# Side-chain swaps in a minibinder for a Moraxella diphosphokinase

The target is 2-amino-4-hydroxy-6-hydroxymethyldihydropteridine diphosphokinase from Moraxella.

Target sequence: MGDLSDELMVRRLVIALGSNADSEHAFSIAKAELIKLGNVRHSSMVIGRDFTGRTQAIYYNACVYLKLDKPCLMSVIYHKLKTIERLCGRTDDRNAVPMDLDVLAVSDGHGWRISKKRLPFKAHERAGLSEVAVFLLAY

Starting minibinder: DLLGITFKPSSNDDGGFVQISPEDFREMAEELLERFRRETDLDMKERILSYAEMILENLYELGDFDPELVERAREARRELERARR

Folding the sequences together gives this model.
Amino acid sequence: MGDLSDELMVRRLVIALGSNADSEHAFSIAKAELIKLGNVRHSSMVIGRDFTGRTQAIYYNACVYLKLDKPCLMSVIYHKLKTIERLCGRTDDRNAVPMDLDVLAVSDGHGWRISKKRLPFKAHERAGLSEVAVFLLAY
Amino acid sequence: DLLGITFKPSSNDDGGFVQISPEDFREMAEELLERFRRETDLDMKERILSYAEMILENLYELGDFDPELVERAREARRELERARR
Repeated sequence: MGDLSDELMVRRLVIALGSNADSEHAFSIAKAELIKLGNVRHSSMVIGRDFTGRTQAIYYNACVYLKLDKPCLMSVIYHKLKTIERLCGRTDDRNAVPMDLDVLAVSDGHGWRISKKRLPFKAHERAGLSEVAVFLLAY
Repeated sequence: DLLGITFKPSSNDDGGFVQISPEDFREMAEELLERFRRETDLDMKERILSYAEMILENLYELGDFDPELVERAREARRELERARR
């Protein structure tokens, strides 16, 4: 969660996707659900290891630029993303992450806003951003 | 910081946010197009121009179309395509 206002009316957003379990299936579901919300532009996947050392799992990361069909309250967006995470197969297993959807930045039509808690962007986030929202990398 | 370029937004912190205004994006695009003119390596010129083009597309989507900057980017793209034959 960021510190973005729940009442902000969002028109566009950039989302980081991450998965270390059942990733092909989870990404397929996440992309299908995001397409229902608007026009989607996605990055290539970045493959890596879990640097925390908690698992031997391979992590897959990507970024999505989403232009919403209709402006949407930030609070509603958070609920929709949580629903998509559940559809992707979230369980009680802390080491198995079918899908995490993290909002990196939002726009209400008057520029872009990034929560300071998201900065600096992680290396895999920077890789995806360079493909779909390079204008965010200046910050 | 892509390409070793770091831009500072002109607007202040907004309750724990970094806010990037249309004017900030315009300044980025202008700087990138000027850097394109000075650059001599074709691969680097492509990277700079691609960055500028993405920023201008973002400006268009935000409703802040700048026809002079867009024409400069189009001229730069044509120049680069001719040079890369």

Every structure and binding effect described here is a computed prediction, and nothing has been measured.

## Glutamate 61 to glycine

Swapping the binder's glutamate 61 to glycine, in its second helix, leaves predicted affinity about the same. The glutamate hydrogen bonds to the target's Tyr65, and its backbone bonds to the target's Arg12. Glycine keeps only the backbone link, which suggests that the bond to Tyr65 adds little here. The starting design stays.

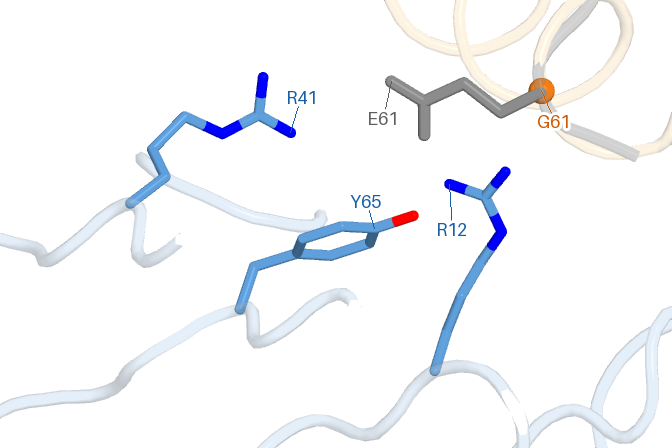
Glutamate 61 to glycine near the target's Arg12 and Tyr65, with the old side chain in gray, the new one in orange and target residues in blue. Here and below, any dashes link polar atoms that lie close in one sampled model; only those that persist from model to model count as bonds in the text.

## Proline 9 to phenylalanine

With proline 9 changed to phenylalanine, the variant scores level with the starting design. Proline, in the binder's opening loop, rests against the target's Tyr139, and the larger ring reaches Ala138 as well. The extra contact brings no clear gain, so proline stays.

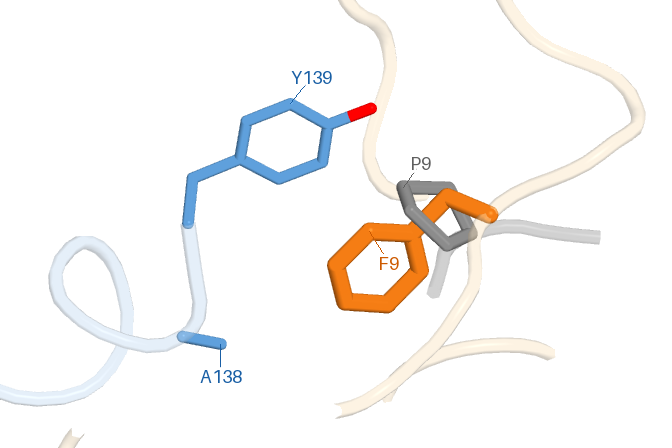
Proline 9 to phenylalanine beside the target's Ala138 and Tyr139.

## Methionine 28 to glutamate and isoleucine 55 to methionine

Changing methionine 28 to glutamate and isoleucine 55 to methionine makes the binder far less likely to bind, by the model. Met28, in the first helix, originally touches the target's Ala138, while Ile55, in the second, meets the target's Phe135. The variant cannot be placed on the target with confidence. A charge beside this nonpolar patch could be costly, but either swap may be responsible, and neither is kept.

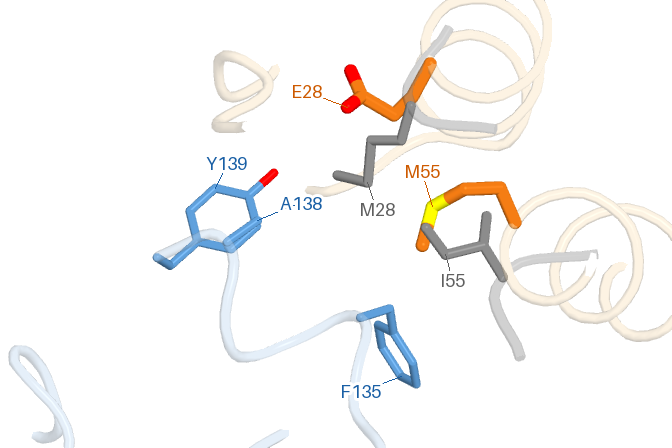
Methionine 28 to glutamate and isoleucine 55 to methionine, with the target's Phe135, Ala138 and Tyr139.

## Aspartate 1 to serine and valine 18 to isoleucine

Together, aspartate 1 to serine and valine 18 to isoleucine are expected to enhance affinity. At the binder's tip, Asp1 only grazes the target's Leu137, whereas Ser1 makes a backbone hydrogen bond to the target's Arg126. In the binder's strand, Ile18 keeps valine's backbone pairing with the target's Ile114 and its contacts with Lys116 and Leu119, but loses Tyr139.

The binder's Phe7 also gains a backbone hydrogen bond with the target's Ala138, so a better-seated opening loop may be part of the explanation. The credit cannot be divided between the swaps, and both carry forward in the best design so far.

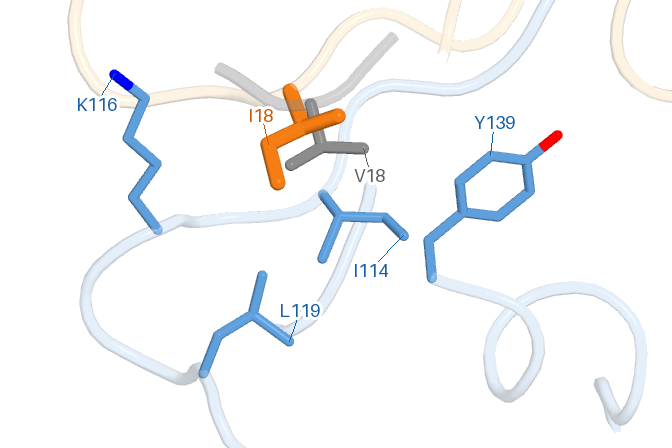
Valine 18 to isoleucine among the target's Ile114, Lys116, Leu119 and Tyr139.

## Leucine 62 to tyrosine

Leucine 62 to tyrosine, in the second helix, is expected to reduce affinity. Leucine lies against the target's loop at Gly109 and Gly111. Tyrosine keeps Gly109 and adds hydrogen bonds to the target's Ser107 and Trp112, but the binder's Ile55 and Asn58 lose the target's Phe135, and its Glu61 loses the backbone bond to Arg12. Fitting the ring may shift the helix at a cost the new bonds cannot repay. Leucine stays.

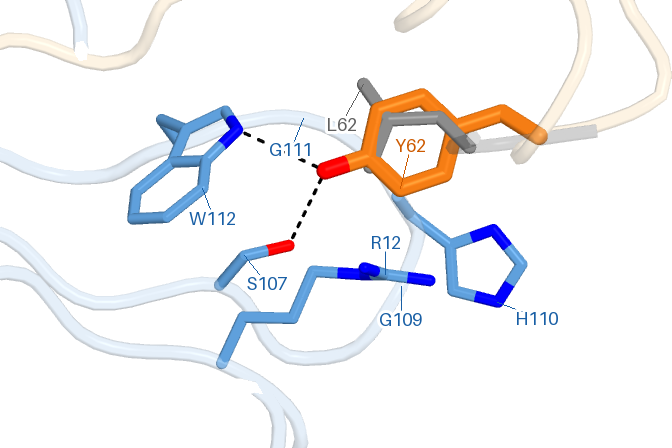
Leucine 62 to tyrosine, with the target's Ser107, Gly109, Gly111 and Trp112.

## Aspartate 24 to asparagine

Turning aspartate 24 into asparagine makes no real difference to predicted binding. Either residue, in the first helix, only brushes the target's Tyr139, though in the variant the binder's Met28 picks up the target's Phe135. The negative charge seems dispensable when the side chain keeps its size. The swap is not kept.

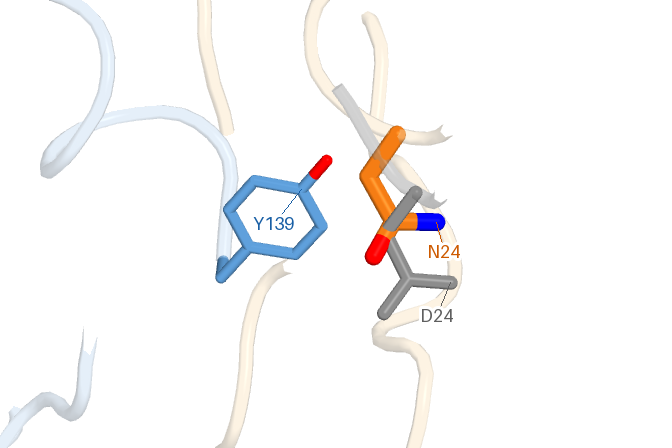
Aspartate 24 to asparagine near the target's Tyr139.

## Isoleucine 18 to phenylalanine

The variant with isoleucine 18 changed to phenylalanine scores below the best design so far. The ring keeps the backbone pairing with the target's Ile114 and the contacts with Lys116 and Leu119. However, the binder's Phe7 loses its backbone bond to the target's Ala138, and its Met28 loses the target's Tyr139. Extra bulk on the strand may disturb the fit around the target's tail, and Ile18 remains.

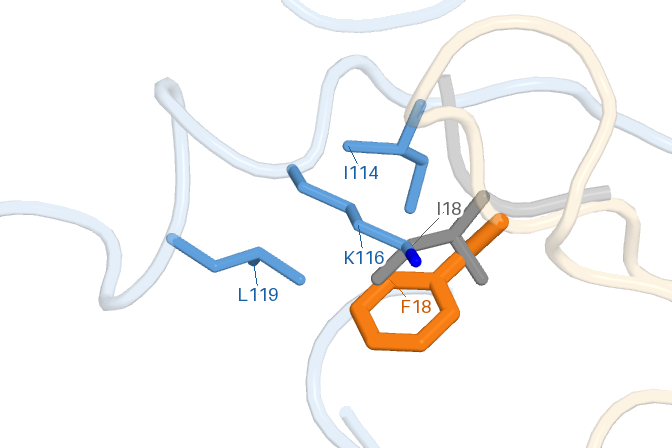
Isoleucine 18 to phenylalanine beside the target's Ile114, Lys116 and Leu119.

## Isoleucine 5 to glutamate

Replacing isoleucine 5 with glutamate makes binding less likely, by the model. This loop isoleucine only skims the target's Ala138, and glutamate finds no lasting partner. Nearby, the binder's Leu2 lets go of the target's Leu137 and Ala138, and its Phe7 loses the backbone bond to Ala138. New contacts from the binder's Ile18, Gln19 and Pro22 do not compensate. Ile5 may help hold the loop in shape, and it stays.

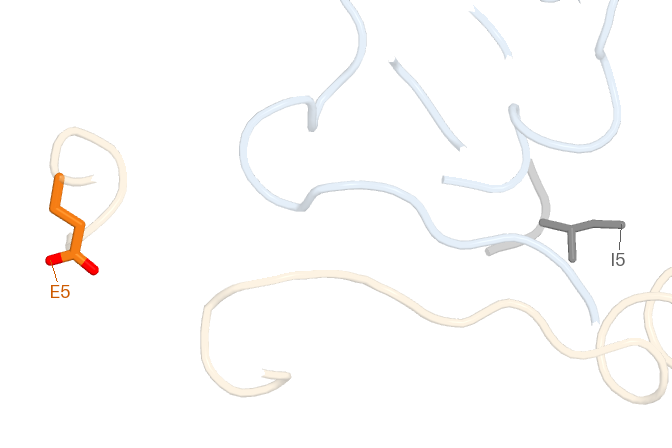
Isoleucine 5 to glutamate, with the old binder overlaid on the new pose and no target residue near enough to draw.

## Phenylalanine 7 to proline and phenylalanine 17 to tryptophan

Pairing phenylalanine 7 to proline with phenylalanine 17 to tryptophan leaves expected affinity roughly unchanged. Proline, which has no backbone NH, gives up the hydrogen bond to the target's Ala138 and the contact with Tyr139. On the strand, Phe17 touches the target's Arg113, while tryptophan spreads across Ser5, Met74, Val106, Arg113, Ile114 and Ser115, hydrogen bonding to Ser5. The binder's Asp14 also gains a salt bridge with Arg113. Gains around the strand may offset losses in the loop, but neither swap is tested alone or kept.

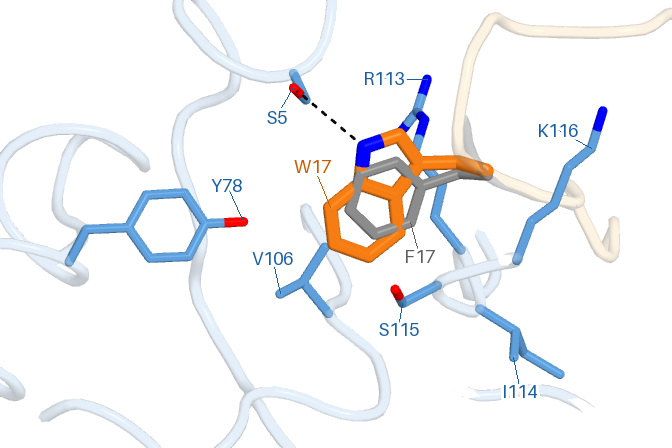
Phenylalanine 17 to tryptophan, with the target's Ser5, Val106, Arg113, Ile114 and Ser115.

## Phenylalanine 17 to methionine and isoleucine 18 to serine

Phenylalanine 17 to methionine, combined with isoleucine 18 to serine, is expected to reduce affinity sharply. The original pair contacts the target's Arg113, Lys116 and Leu119 and bonds to the Ile114 backbone, but the variant has no reliable predicted position on the target. Serine offers less nonpolar surface than isoleucine and favors strands less, which could loosen the pairing, although methionine may share the blame. Both swaps are dropped.

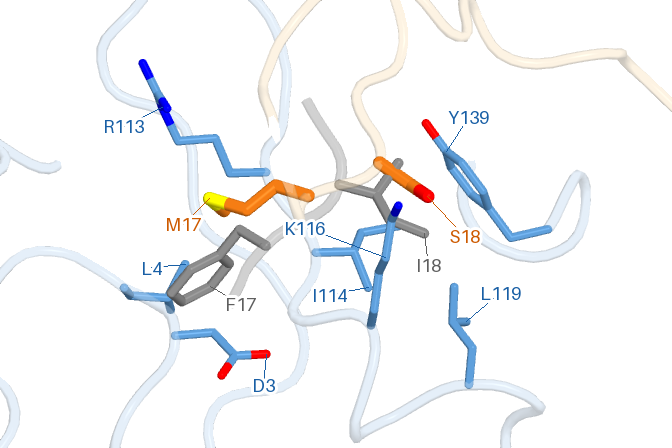
Phenylalanine 17 to methionine and isoleucine 18 to serine, near the target's Arg113, Ile114, Lys116 and Leu119.

## Aspartate 24 to glutamate

Lengthening aspartate 24 to glutamate gives a variant that scores below the best design so far. Contact with the target's Tyr139 remains marginal, while the binder's Phe7 loses its backbone bond to the target's Ala138. Since asparagine is tolerated, length may matter more than charge, though the contacts do not show how the effect reaches the loop. Aspartate stays.

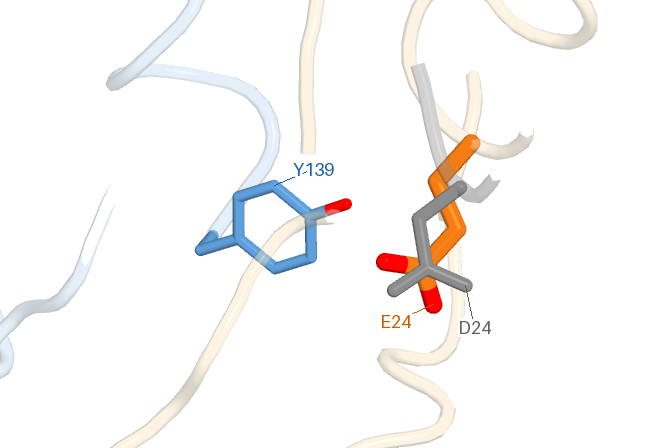
Aspartate 24 to glutamate near the target's Tyr139.

## Isoleucine 55 to threonine

With isoleucine 55 swapped to threonine, the binder is more likely to bind, by the model. Isoleucine leans on the target's Phe135, whereas the smaller threonine just grazes Val134. The binder's Ile20 and Met28 now reach Phe135, and Ile20 also meets the target's Trp112. Trimming this side chain may let its neighbors close around the aromatic rings, outweighing the loss of Pro22's contact with the target's His110 and of hydrogen bonds from the binder's Asn58 and Glu61. Thr55 carries forward.

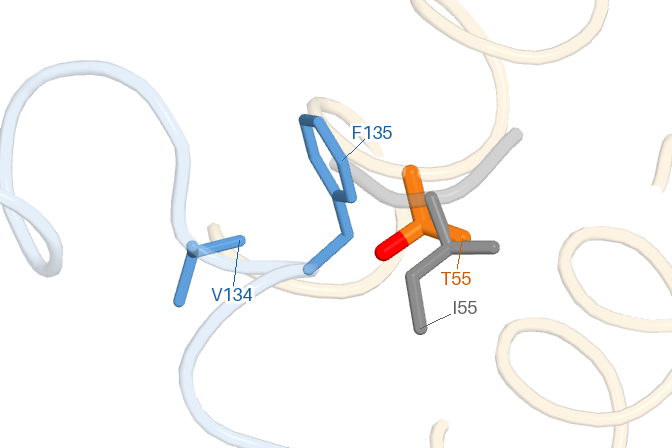
Isoleucine 55 to threonine beside the target's Val134 and Phe135.

## Phenylalanine 17 to tyrosine

Changing phenylalanine 17 to tyrosine has no clear effect on predicted affinity. Both rings lie against the target's Leu4 and Arg113, and tyrosine adds a hydrogen bond to Arg113. That bond may do little more than replace bonds to water. Phenylalanine stays.

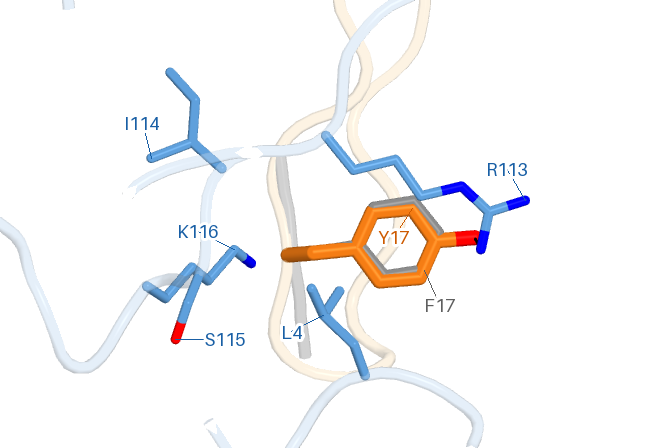
Phenylalanine 17 to tyrosine, with the target's Leu4 and Arg113.

## Methionine 54 to histidine

Methionine 54 to histidine, in the second helix, is expected to reduce affinity. Methionine contacts the target's Val134, and histidine touches Phe135 as well. Yet the binder's Met28 loses the target's Phe135 and Ala138, and its Ser1 loses the backbone bond to Arg126. A rigid, polar ring probably suits this greasy patch less well than a flexible nonpolar chain, so Met54 remains.

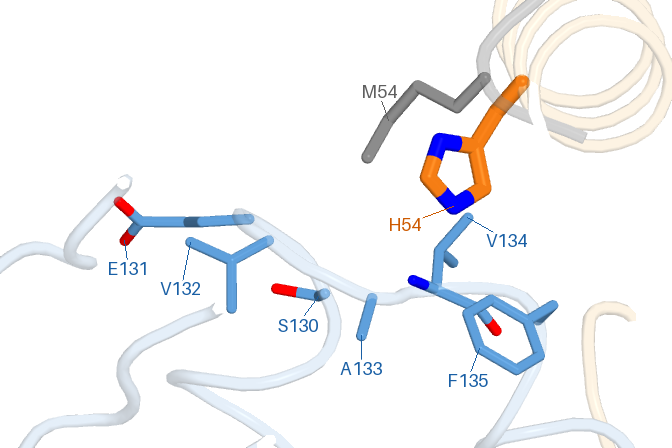
Methionine 54 to histidine beside the target's helix from Ser130 to Phe135.

## Phenylalanine 7 to methionine

Swapping phenylalanine 7 to methionine yields a variant that scores above the best design so far. Methionine preserves the backbone bond to the target's Ala138 and the contacts with Ala138 and Tyr139. The binder's Ile18 now reaches Tyr139, while its Pro9 loses Tyr139, its Met28 loses Ala138 and its Gln19 loses a hydrogen bond to the target's Arg113. A flexible chain may fit the target's tail more comfortably, though the contacts alone do not explain the gain. Met7 carries forward.

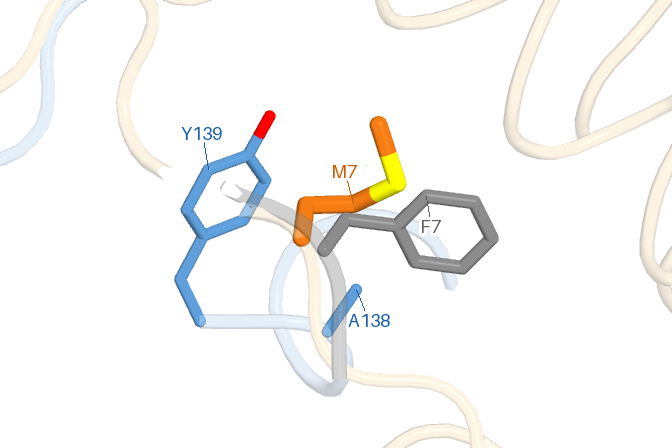
Phenylalanine 7 to methionine against the target's Ala138 and Tyr139.

## Methionine 7 to leucine and isoleucine 20 to methionine

When methionine 7 becomes leucine and isoleucine 20 becomes methionine, the model finds binding far less likely. Leu7 touches the target's Ala138 but loses the backbone bond to it and the contact with Tyr139. On the strand, Met20 keeps its backbone pairing with the target's Trp112 and its contact with Tyr139, but trades packing against Trp112, Ile114 and Phe135 for Leu136. The binder's Leu2 also loses its backbone bond to the target's Leu137. Loop and strand both appear to fit less well, so neither swap can be singled out, and neither is kept.

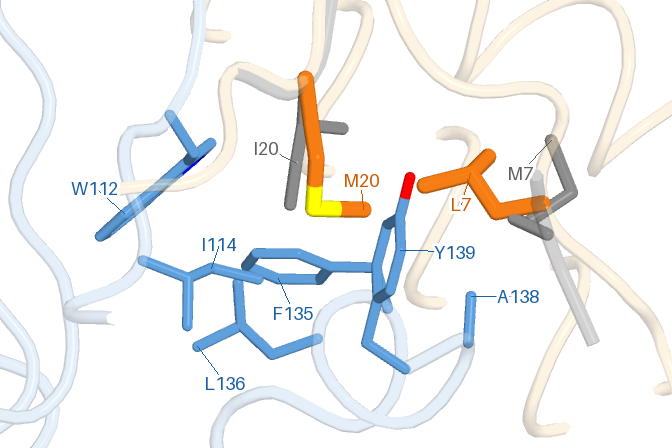
Methionine 7 to leucine and isoleucine 20 to methionine, with the target's Trp112, Ile114, Phe135, Leu136, Ala138 and Tyr139.

## Leucine 2 to isoleucine and phenylalanine 17 to histidine

The combination of leucine 2 to isoleucine and phenylalanine 17 to histidine is expected to reduce affinity. Leu2 nestles against the target's Val134, Leu137 and Ala138 and bonds to the Leu137 backbone, whereas isoleucine holds no stable contact. His17 moves from the target's Arg113 to Leu4 and Ser115. Losing the loop's anchor is a plausible cause, but histidine may contribute too. Both swaps are dropped.

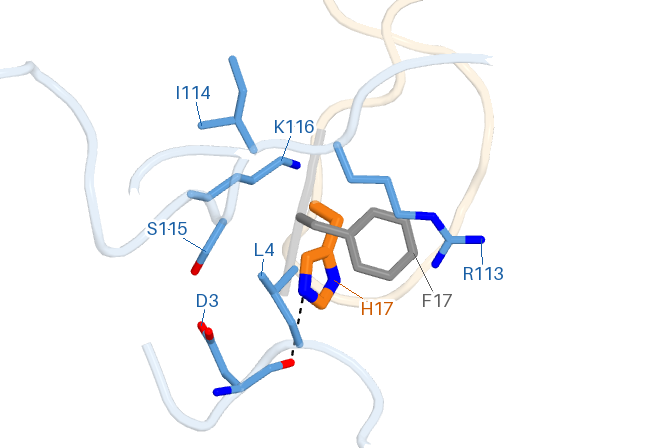
Phenylalanine 17 to histidine near the target's Leu4, Arg113 and Ser115.

## Phenylalanine 17 to tyrosine, alongside methionine 7

Made in the design that now carries Met7, phenylalanine 17 to tyrosine again scores about level with the best design so far. Either ring rests on the target's Arg113, this time with no added hydrogen bond. The hydroxyl appears to make little difference, and Phe17 stays.

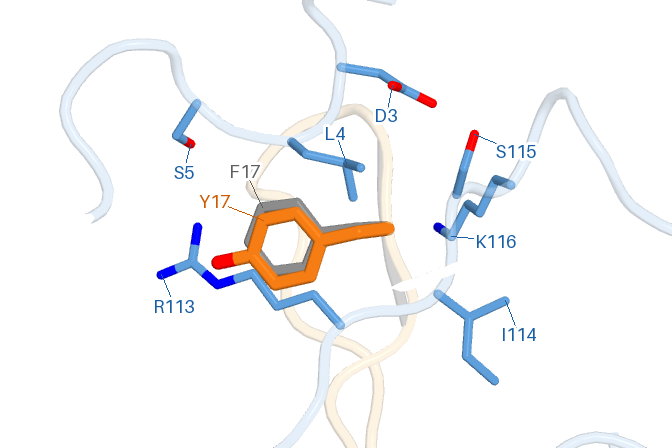
Phenylalanine 17 to tyrosine beside the target's strand from Arg113 to Lys116.

## Methionine 28 to leucine and leucine 62 to isoleucine

A variant carrying methionine 28 to leucine and leucine 62 to isoleucine is less likely to bind, by the model. Leu28 keeps the target's Phe135 but exchanges Tyr139 for Ala138. Leu62 covers the target's Gly109, His110, Gly111 and Trp112, while isoleucine reaches only Gly109. The binder's Ile20 also loses its packing against Trp112, and its Leu2 loses the backbone bond to Leu137. Branching in new places may spoil a close fit, though the two effects cannot be separated. Neither swap is kept.

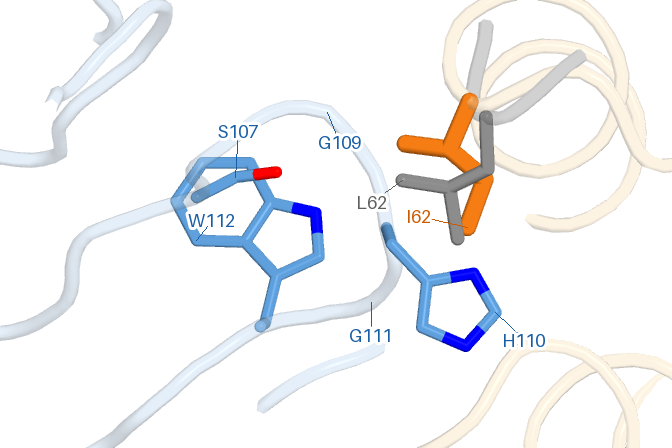
Leucine 62 to isoleucine, with the target's Gly109, His110, Gly111 and Trp112.

## What this target wants from a binder

The best design overall carries aspartate 1 to serine, phenylalanine 7 to methionine, valine 18 to isoleucine and isoleucine 55 to threonine. It scores far above the starting design, and its interface is predicted with confidence.

Final minibinder: SLLGITMKPSSNDDGGFIQISPEDFREMAEELLERFRRETDLDMKERILSYAEMTLENLYELGDFDPELVERAREARRELERARR

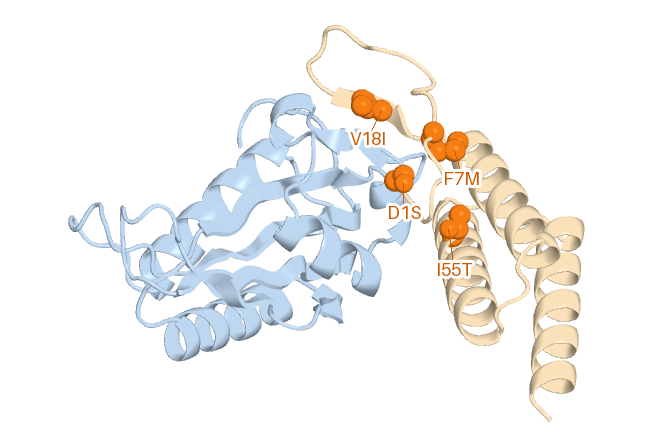
The whole final complex, with the target in pale blue, the binder in pale orange and side chains that differ from the start as orange spheres.

The predictions favor a binder that pairs its backbone with the target's strand, with Gly16, Ile18 and Ile20 bonding to the target's Lys116, Ile114 and Trp112. The best design has branched nonpolar side chains at binder positions 18 and 20, and phenylalanine at 18 fares worse. Position 17 accepts either phenylalanine or tyrosine.

They also favor nonpolar cover over the target's tail, from Val134 to Tyr139. In the binder's opening loop, Leu2 and Met7 supply packing and backbone bonds, with Ile5 apparently in support. From the helices, the binder's Phe25, Met28, Tyr51, Met54 and Asn58 complete that cover, and position 55 does better with a small threonine than with isoleucine. At the other edge, the binder's Leu62 suits the target's Gly109 to Trp112, while its Glu61 forms a salt bridge with the target's Arg12, although glycine at 61 matches glutamate in the starting design.

The predictions argue against glutamate at binder positions 5 and 24, histidine at 54 and tyrosine at 62. Paired swaps add less certain warnings about a charge at 28, serine at 18 and reshaped side chains at 2, 7, 20, 28 and 62. In these models, an added hydrogen bond or larger ring is worth little if it unsettles the packing and backbone bonds around it.